# A minibinder for a Clostridium DUF3870 protein

The target is a DUF3870 domain-containing protein from Clostridium.

Target sequence: MRKNKIFISAYSKLPQGISAAEIYVEAAMSLVVDRNTGTIYDMECTLATDIAKEYIKDIVVGRNINQIDDIIQDIKDNYLGTAQRAVIAVLTNCYKRYMLVHVNFDENK

Starting binder sequence: SSIKRQILNMLAPLQRFFKKGLISKEDVKEFLRQAREEYGEEAIKEVFEKFFGDDPEMREIFEEVFGN

The predicted pose of the binder on its target:
Amino acid sequence: MRKNKIFISAYSKLPQGISAAEIYVEAAMSLVVDRNTGTIYDMECTLATDIAKEYIKDIVVGRNINQIDDIIQDIKDNYLGTAQRAVIAVLTNCYKRYMLVHVNFDENK
Amino acid sequence: SSIKRQILNMLAPLQRFFKKGLISKEDVKEFLRQAREEYGEEAIKEVFEKFFGDDPEMREIFEEVFGN
Repeated sequence: MRKNKIFISAYSKLPQGISAAEIYVEAAMSLVVDRNTGTIYDMECTLATDIAKEYIKDIVVGRNINQIDDIIQDIKDNYLGTAQRAVIAVLTNCYKRYMLVHVNFDENK
Repeated sequence: SSIKRQILNMLAPLQRFFKKGLISKEDVKEFLRQAREEYGEEAIKEVFEKFFGDDPEMREIFEEVFGN
């Protein structure tokens, strides 16, 4: 029997502003996702504060990764922190990795 | 380096999800095999030994993937 849960991890690094000093915001995100349905069971990310981590977790967990546009819109509307773009980028990278696994799996069923 | 930080930021949540019972030992092994191909065995072992080497459960899993 195939496992339903998969662990996905991704990384992003975005410039913050146009300063000559080149300051970057880095984010990593890890998800546990149902391989077949896309349900997100748990999430961790490397945001700067525990409040931000828990807030993003509350938006993401229980959602379906296949509806990533809806999740992204909720982040845009409700998380107005300076790391917003990095969070969206790393979540998008997690989605791309899920799609790689999902597409290959789907064609064999 | 940035690569070692990326590995740490993957292994730490991997350990925590495993300890919560959300993912199985085999799930951890499968991810470690993929990470080995992406980052190389040496870099992963270095991060493991520095940050996770005191965890006997994780050490057993790592040895099953990287040992022998």

All structures and binding effects described here are computed predictions, and none has been measured.

## 1. S2E

The first variant makes the change S2E in the binder's first helix, where serine only grazes target Y11. It is predicted to impair binding severely, so the starting design remains the running best. No reliable bound arrangement emerges, and the serine's slight contact does not explain so large a loss.

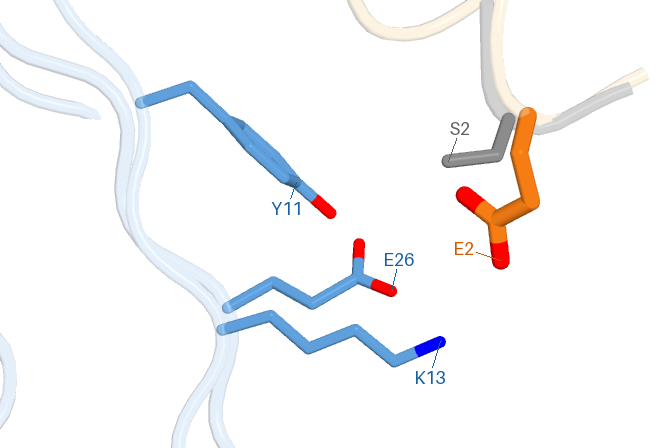
S2E is overlaid on the earlier design's pose, with the old side chain gray, the new one orange, and target Y11, K13 and E26 blue. Dashes in these pictures mark polar contacts in a single prediction; the text goes by what most predictions agree on, which may be fewer bonds.

## 2. L22P/E38R

Binder L22, in the loop after the first helix, rests against target K5, V32 and D42, while binder E38, in the second helix, forms a salt bridge with target R97. With L22P/E38R, the modelled interaction gets much weaker, and the binder's placement becomes uncertain. Proline may distort the loop and arginine may repel target R97, but their effects cannot be separated.

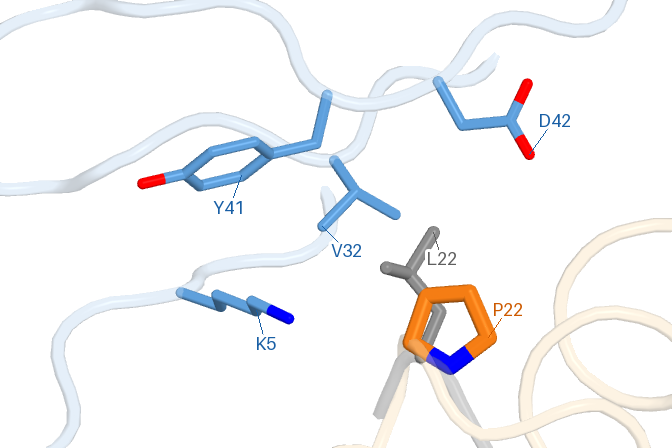
L22P is overlaid on the earlier pose beside target K5, V32, Y41 and D42.

## 3. R5M/L22F

R5M/L22F replaces the binder arginine paired with target E26 and the leucine lying against target K5, V32 and D42. The pair is expected to hurt badly and yields no dependable complex. Methionine cannot keep the salt bridge, and phenylalanine may fit poorly in the leucine's place.

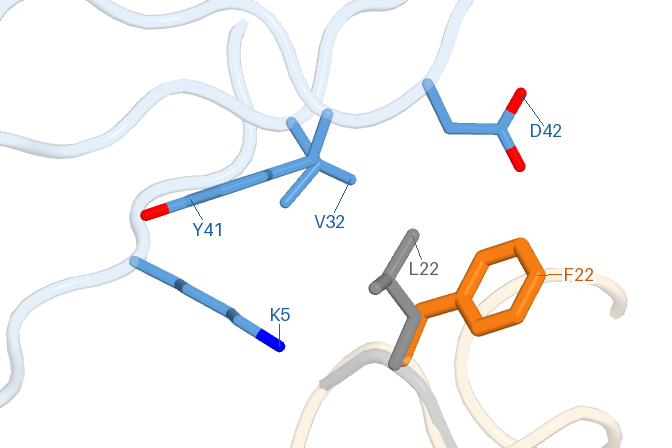
L22F is superimposed on the earlier pose near target K5, V32, Y41 and D42.

## 4. R16M/E38D

Binder R16 lies against target E44 and pairs with its charge, while binder E38 pairs with target R97. R16M/E38D is predicted to impair binding greatly, leaving the bound geometry unresolved. Two salt bridges may suffer at once, since methionine is uncharged and aspartate has a shorter reach than glutamate.

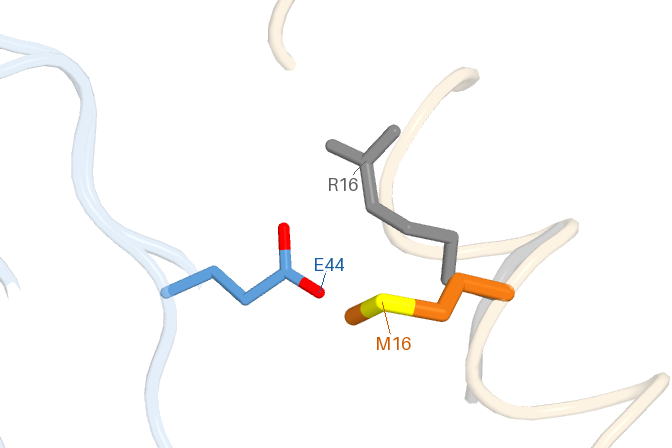
R16M is laid onto the earlier pose next to target E44.

## 5. F31Y

F31Y adds a hydroxyl to a ring in the binder's second helix that contacts target F7 and S9. The modelled interaction stays about the same, and the change is not kept. Tyrosine still meets target F7 but no longer S9, suggesting that the contact between rings matters more.

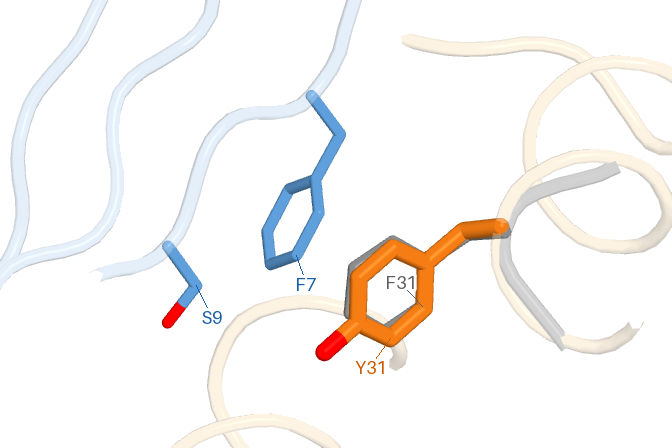
F31Y is shown with target F7 and S9.

## 6. I23L

I23L exchanges one isomer for another in the binder's loop, where isoleucine touches target F7 and V32. The modelled interaction gets much stronger, and this variant becomes the running best.

Leucine keeps both contacts, and the backbone of neighbouring binder L22 gains a hydrogen bond to target K5. Moving the side-chain branch one carbon away from the backbone may let the loop settle better against the target strand.

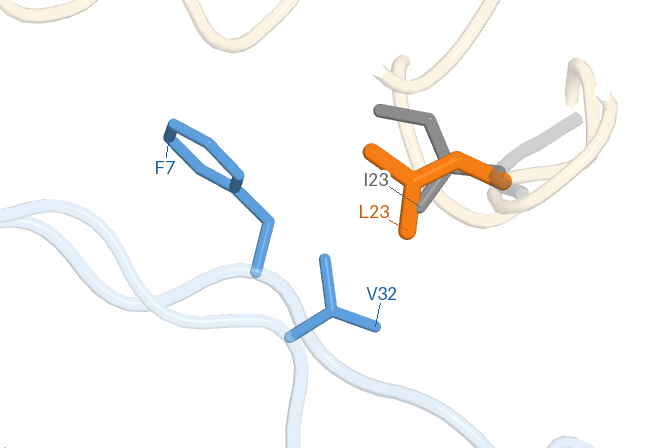
I23L appears beside target F7 and V32.

## 7. F17L/L22M

Binder F17, in the first helix, spans target F7, S30, V32, D42, M43 and E44. Binder L22 touches target V32 and D42 and hydrogen-bonds to K5. F17L/L22M is expected to hurt severely, and the binder has no well-defined placement. Leucine may cover this strand surface less well than a flat ring, though the methionine could also contribute.

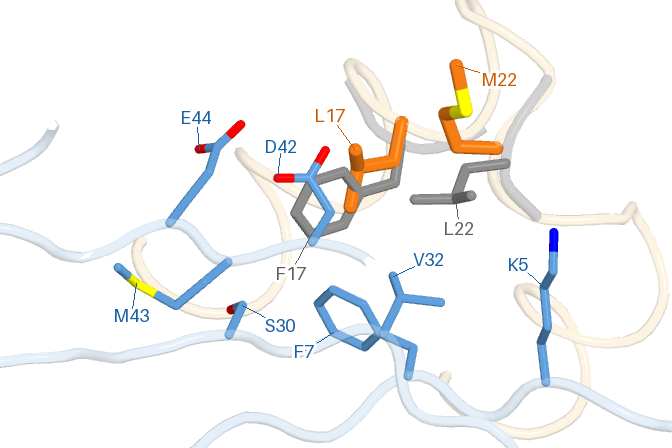
F17L/L22M is overlaid on the earlier pose with target K5, F7, S30, V32, D42, M43 and E44.

## 8. M10Y

In the binder's first helix, M10Y replaces a methionine that leans on target S9. The change is predicted to impair binding sharply, with no trustworthy bound structure. A bulky, rigid ring may not fit between helix and strand where a flexible chain does.

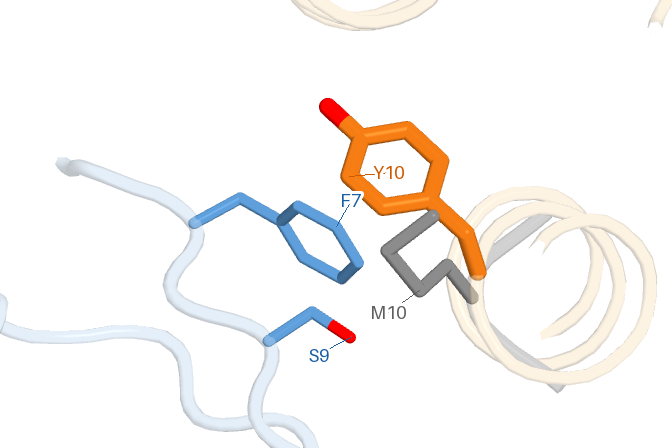
M10Y is drawn with target F7 and S9.

## 9. S1Y/Q6M

The backbone of binder S1 hydrogen-bonds to target E26, and binder Q6 rests on target Y11. Under S1Y/Q6M, the modelled interaction gets far weaker.

Both new side chains touch target Y11, and the tyrosine also meets E26. However, the backbone bond to target E26 disappears, as does the more distant one from binder L22 to target K5. The added packing apparently fails to make up for these losses.

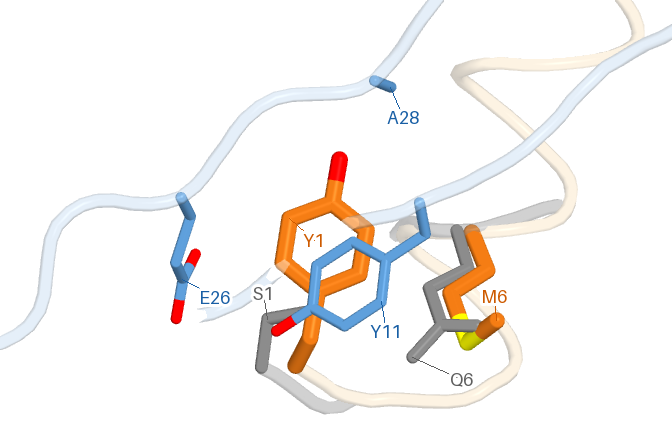
S1Y/Q6M is shown near target Y11, E26 and A28.

## 10. M10A/R33Y

M10A/R33Y shortens the binder methionine lying on target S9 and replaces a second-helix arginine that has no lasting target contact. Together the changes are predicted to improve binding, and both join I23L in the running best.

Alanine only brushes target F7, S9 and S30, the tyrosine makes no persistent contact, and binder F17 loses its contact with target S30. The contacts therefore offer no clear explanation. Relief of crowding at position 10 would agree with the M10Y result, but R33Y might act through the binder's own fold, so neither change can take the credit alone.

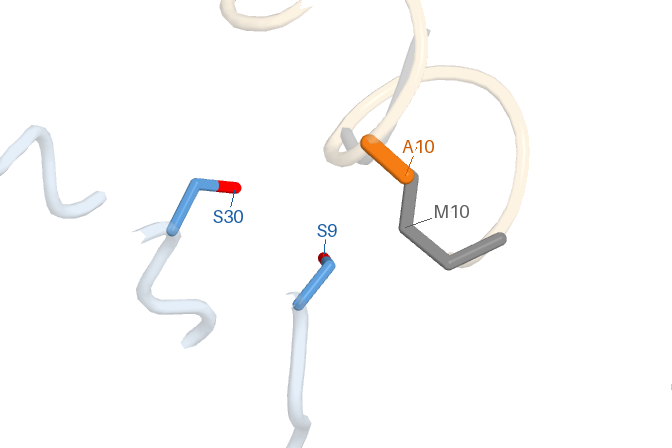
M10A appears with target S9 and S30.

## 11. Q6I/L22R

Binder Q6 contacts target Y11, while binder L22 nestles against target K5, V32 and D42, its backbone bonded to K5. Q6I/L22R is expected to hurt greatly, and no convincing complex results. Arginine may be unwelcome beside the positive K5 and nonpolar V32 of the target, and branched isoleucine may add a cost of its own.

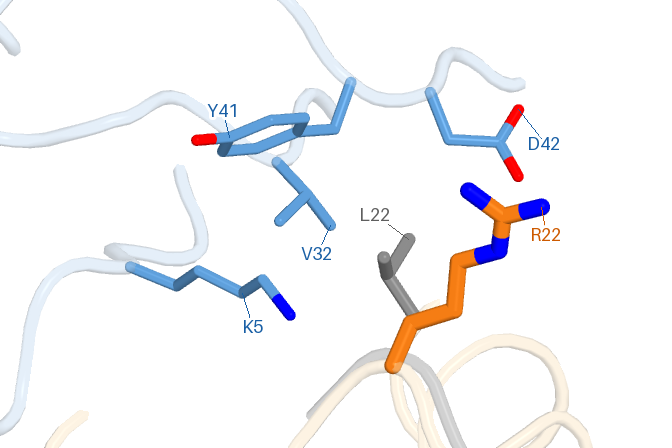
L22R is superimposed on the earlier pose among target K5, V32, Y41 and D42.

## 12. S2E/F31Y

S2E/F31Y alters the binder serine that skims target Y11 and the ring that meets target F7 and S9. Predicted binding is essentially unchanged, and neither change is carried forward.

The tyrosine again keeps only the contact with target F7. The glutamate hydrogen-bonds to target Y11 and forms a salt bridge with K13, but repulsion from nearby target E26 may offset these gains. S2E alone is predicted to be very costly in the starting design, so its effect seems to depend on the rest of the binder.

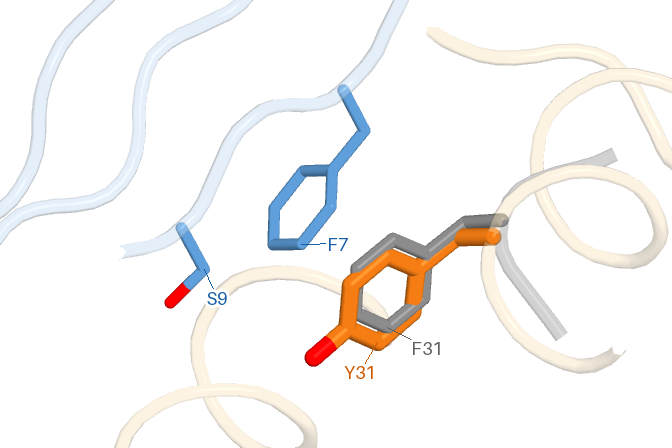
F31Y is drawn beside target F7 and S9.

## 13. Q6A/N9P

In the binder's first helix, Q6 touches target Y11 and N9 touches target A28. The modelled interaction gets much weaker with Q6A/N9P.

Both positions keep their partners. Elsewhere, binder A10 gains packing against target F7 and binder L22 against target Y41, while binder F31 leaves target S9. Proline lacks the amide hydrogen needed for helical bonding, so these shifts may reflect a strained helix, although Q6A could share the blame.

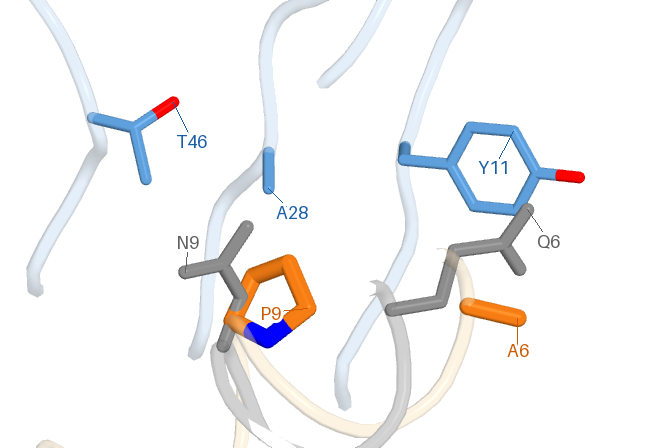
Q6A/N9P is shown with target Y11, A28 and T46.

## 14. Q34L

Q34L puts a nonpolar side chain in the binder's second helix, where glutamine has no consistent target partner. It is expected neither to help nor to hurt, and is not retained. Leucine finds no stable contact either, which probably explains the indifference.

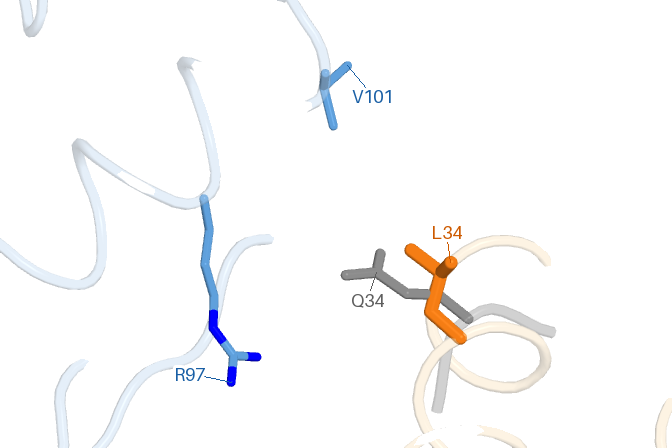
Q34L appears with target R97 and V101.

## 15. F17H/L22M

Binder F17 now covers target F7, V32, D42, M43 and E44, and binder L22 meets target K5, V32 and D42. F17H/L22M is predicted to impair binding, so the running best stands.

Histidine keeps target F7, V32 and D42 but loses M43 and E44, and binder R16 also stops packing against target E44. Methionine preserves the backbone bond to target K5 and the contacts with V32 and D42, but not the packing against K5. The loss is milder than with F17L/L22M, hinting that a flat ring partly substitutes for phenylalanine, although the two variants have different parents.

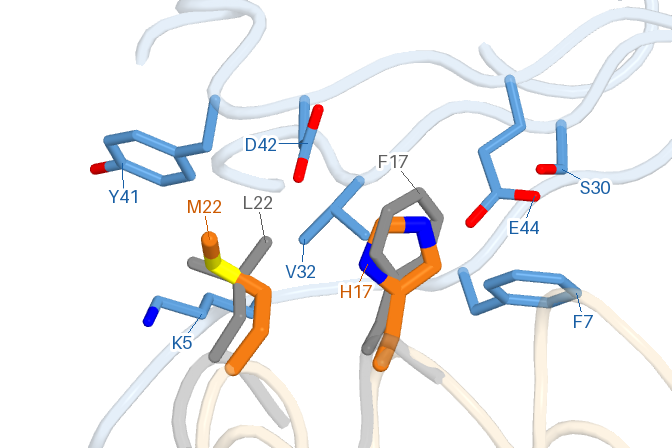
F17H/L22M is drawn among target K5, F7, S30, V32, Y41, D42 and E44.

## 16. E30D/F31I

In the binder's second helix, E30 forms salt bridges with target K3 and R35, and binder F31 lies against target F7 and S9. With E30D/F31I, the modelled interaction gets far weaker, and the binding mode is unclear. Aspartate may fall short of the positive partners, and isoleucine lacks the ring that both phenylalanine and tyrosine offer to target F7.

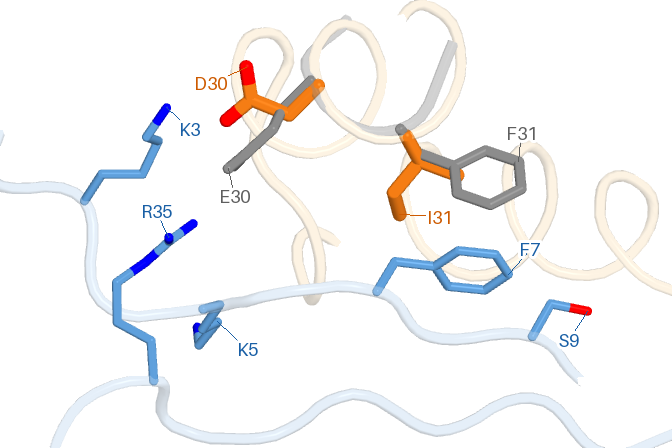
E30D/F31I is overlaid on the earlier pose with target K3, K5, F7, S9 and R35.

## 17. F17L/E26H

F17L/E26H replaces the binder ring covering target F7, V32 and D42 to E44, along with the binder's own E26, which only grazes target K3. The combination is expected to hurt badly, and the binder cannot be placed with confidence. Both variants containing F17L fare very poorly, which points toward the lost ring, though neither tests that change alone.

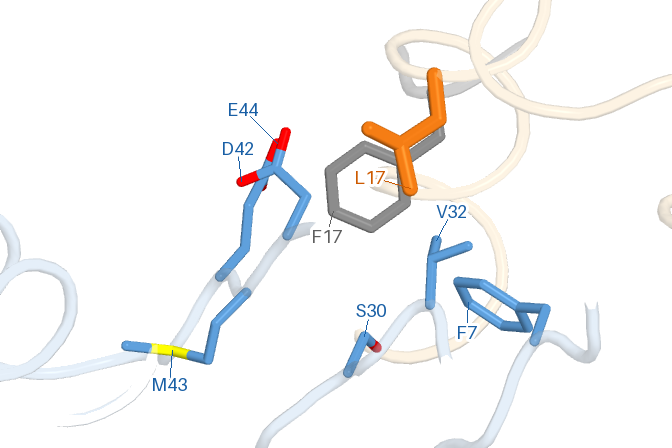
F17L is laid onto the earlier pose beside target F7, S30, V32, D42, M43 and E44.

## 18. R5H

R5H replaces the binder arginine that forms a salt bridge with target E26. The modelled interaction holds about level, and the running best is unchanged.

Histidine has no regular target contact, but the backbone of binder S1 gains a hydrogen bond to target E26. The salt bridge may be dispensable, or the new bond may compensate. Either reading cautions against attributing the R5M/L22F result to that bridge alone.

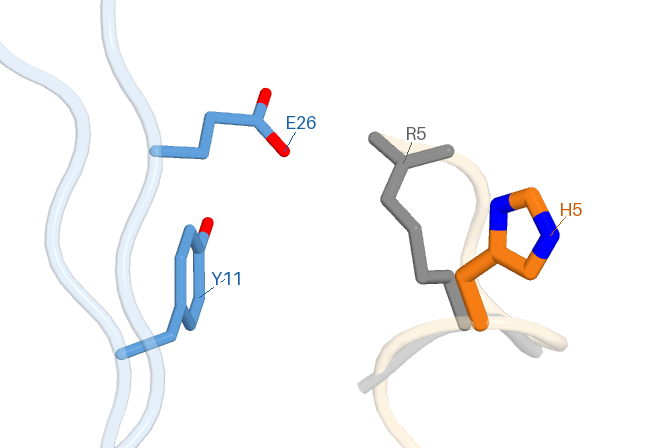
R5H is shown near target Y11 and E26.

## 19. Q34W

Q34W places a large aromatic side chain where the binder's glutamine makes no sustained target contact. It is predicted to make little difference to binding and is not kept. Tryptophan does reach target R97, but the contact may be too peripheral to matter.

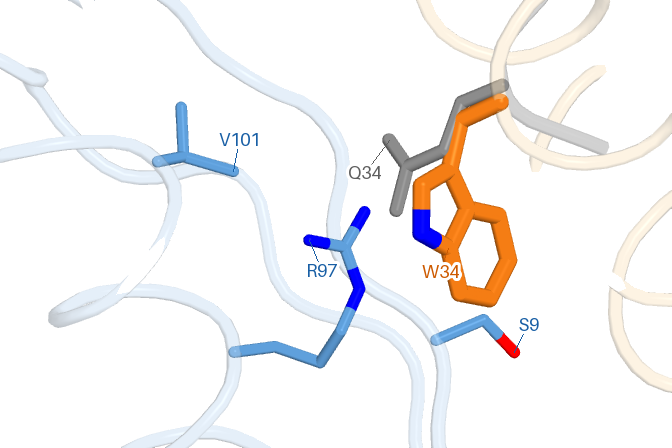
Q34W appears with target S9, R97 and V101.

## The resulting design

The best design overall is variant 10, which carries M10A/I23L/R33Y. Its modelled interaction is much stronger than that of the starting design, and its interface is predicted with confidence.

Final binder sequence: SSIKRQILNALAPLQRFFKKGLLSKEDVKEFLYQAREEYGEEAIKEVFEKFFGDDPEMREIFEEVFGN

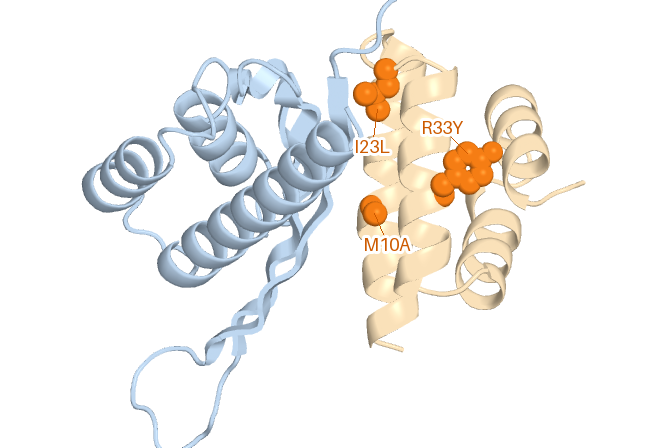
The whole final complex shows the target in pale blue and the binder in pale orange, with the M10A/I23L/R33Y side chains as orange spheres.

## What this target wants from a binder

The predictions favor a closely fitted nonpolar cluster over the target strands around F7 and V32. Binder P13, L14, F17, L22, L23 and F31 supply it, although P13 and L14 are never varied. The clearest preference is for leucine over isoleucine at binder position 23, accompanied by a backbone hydrogen bond from binder L22 to target K5. Position 31 accepts phenylalanine or tyrosine. Paired changes suggest keeping phenylalanine at 17 and leucine at 22, and favor alanine at 10 together with tyrosine at 33.

Around this cluster, the favored design matches the target's charges. Binder R16 and K20 pair with target E44 and D42, binder E30 with target K3 and R35, and binder E38 with target R97. Long charged side chains appear preferable at binder positions 16, 30 and 38, though none is tested alone. Binder position 5 tolerates histidine, and nonpolar bulk at 34 brings no predicted gain.

The predictions argue against tyrosine at binder position 10. With the caution due to paired changes, they also disfavor proline at 9 or 22, nonpolar replacements for Q6, loss of the rings at 17 or 31, and shortening, neutralizing or reversing the charged side chains as tried at 16, 30 and 38. Overall, they favor refining the fit of the existing cluster and preserving the loop's backbone bond over adding contacts at the rim.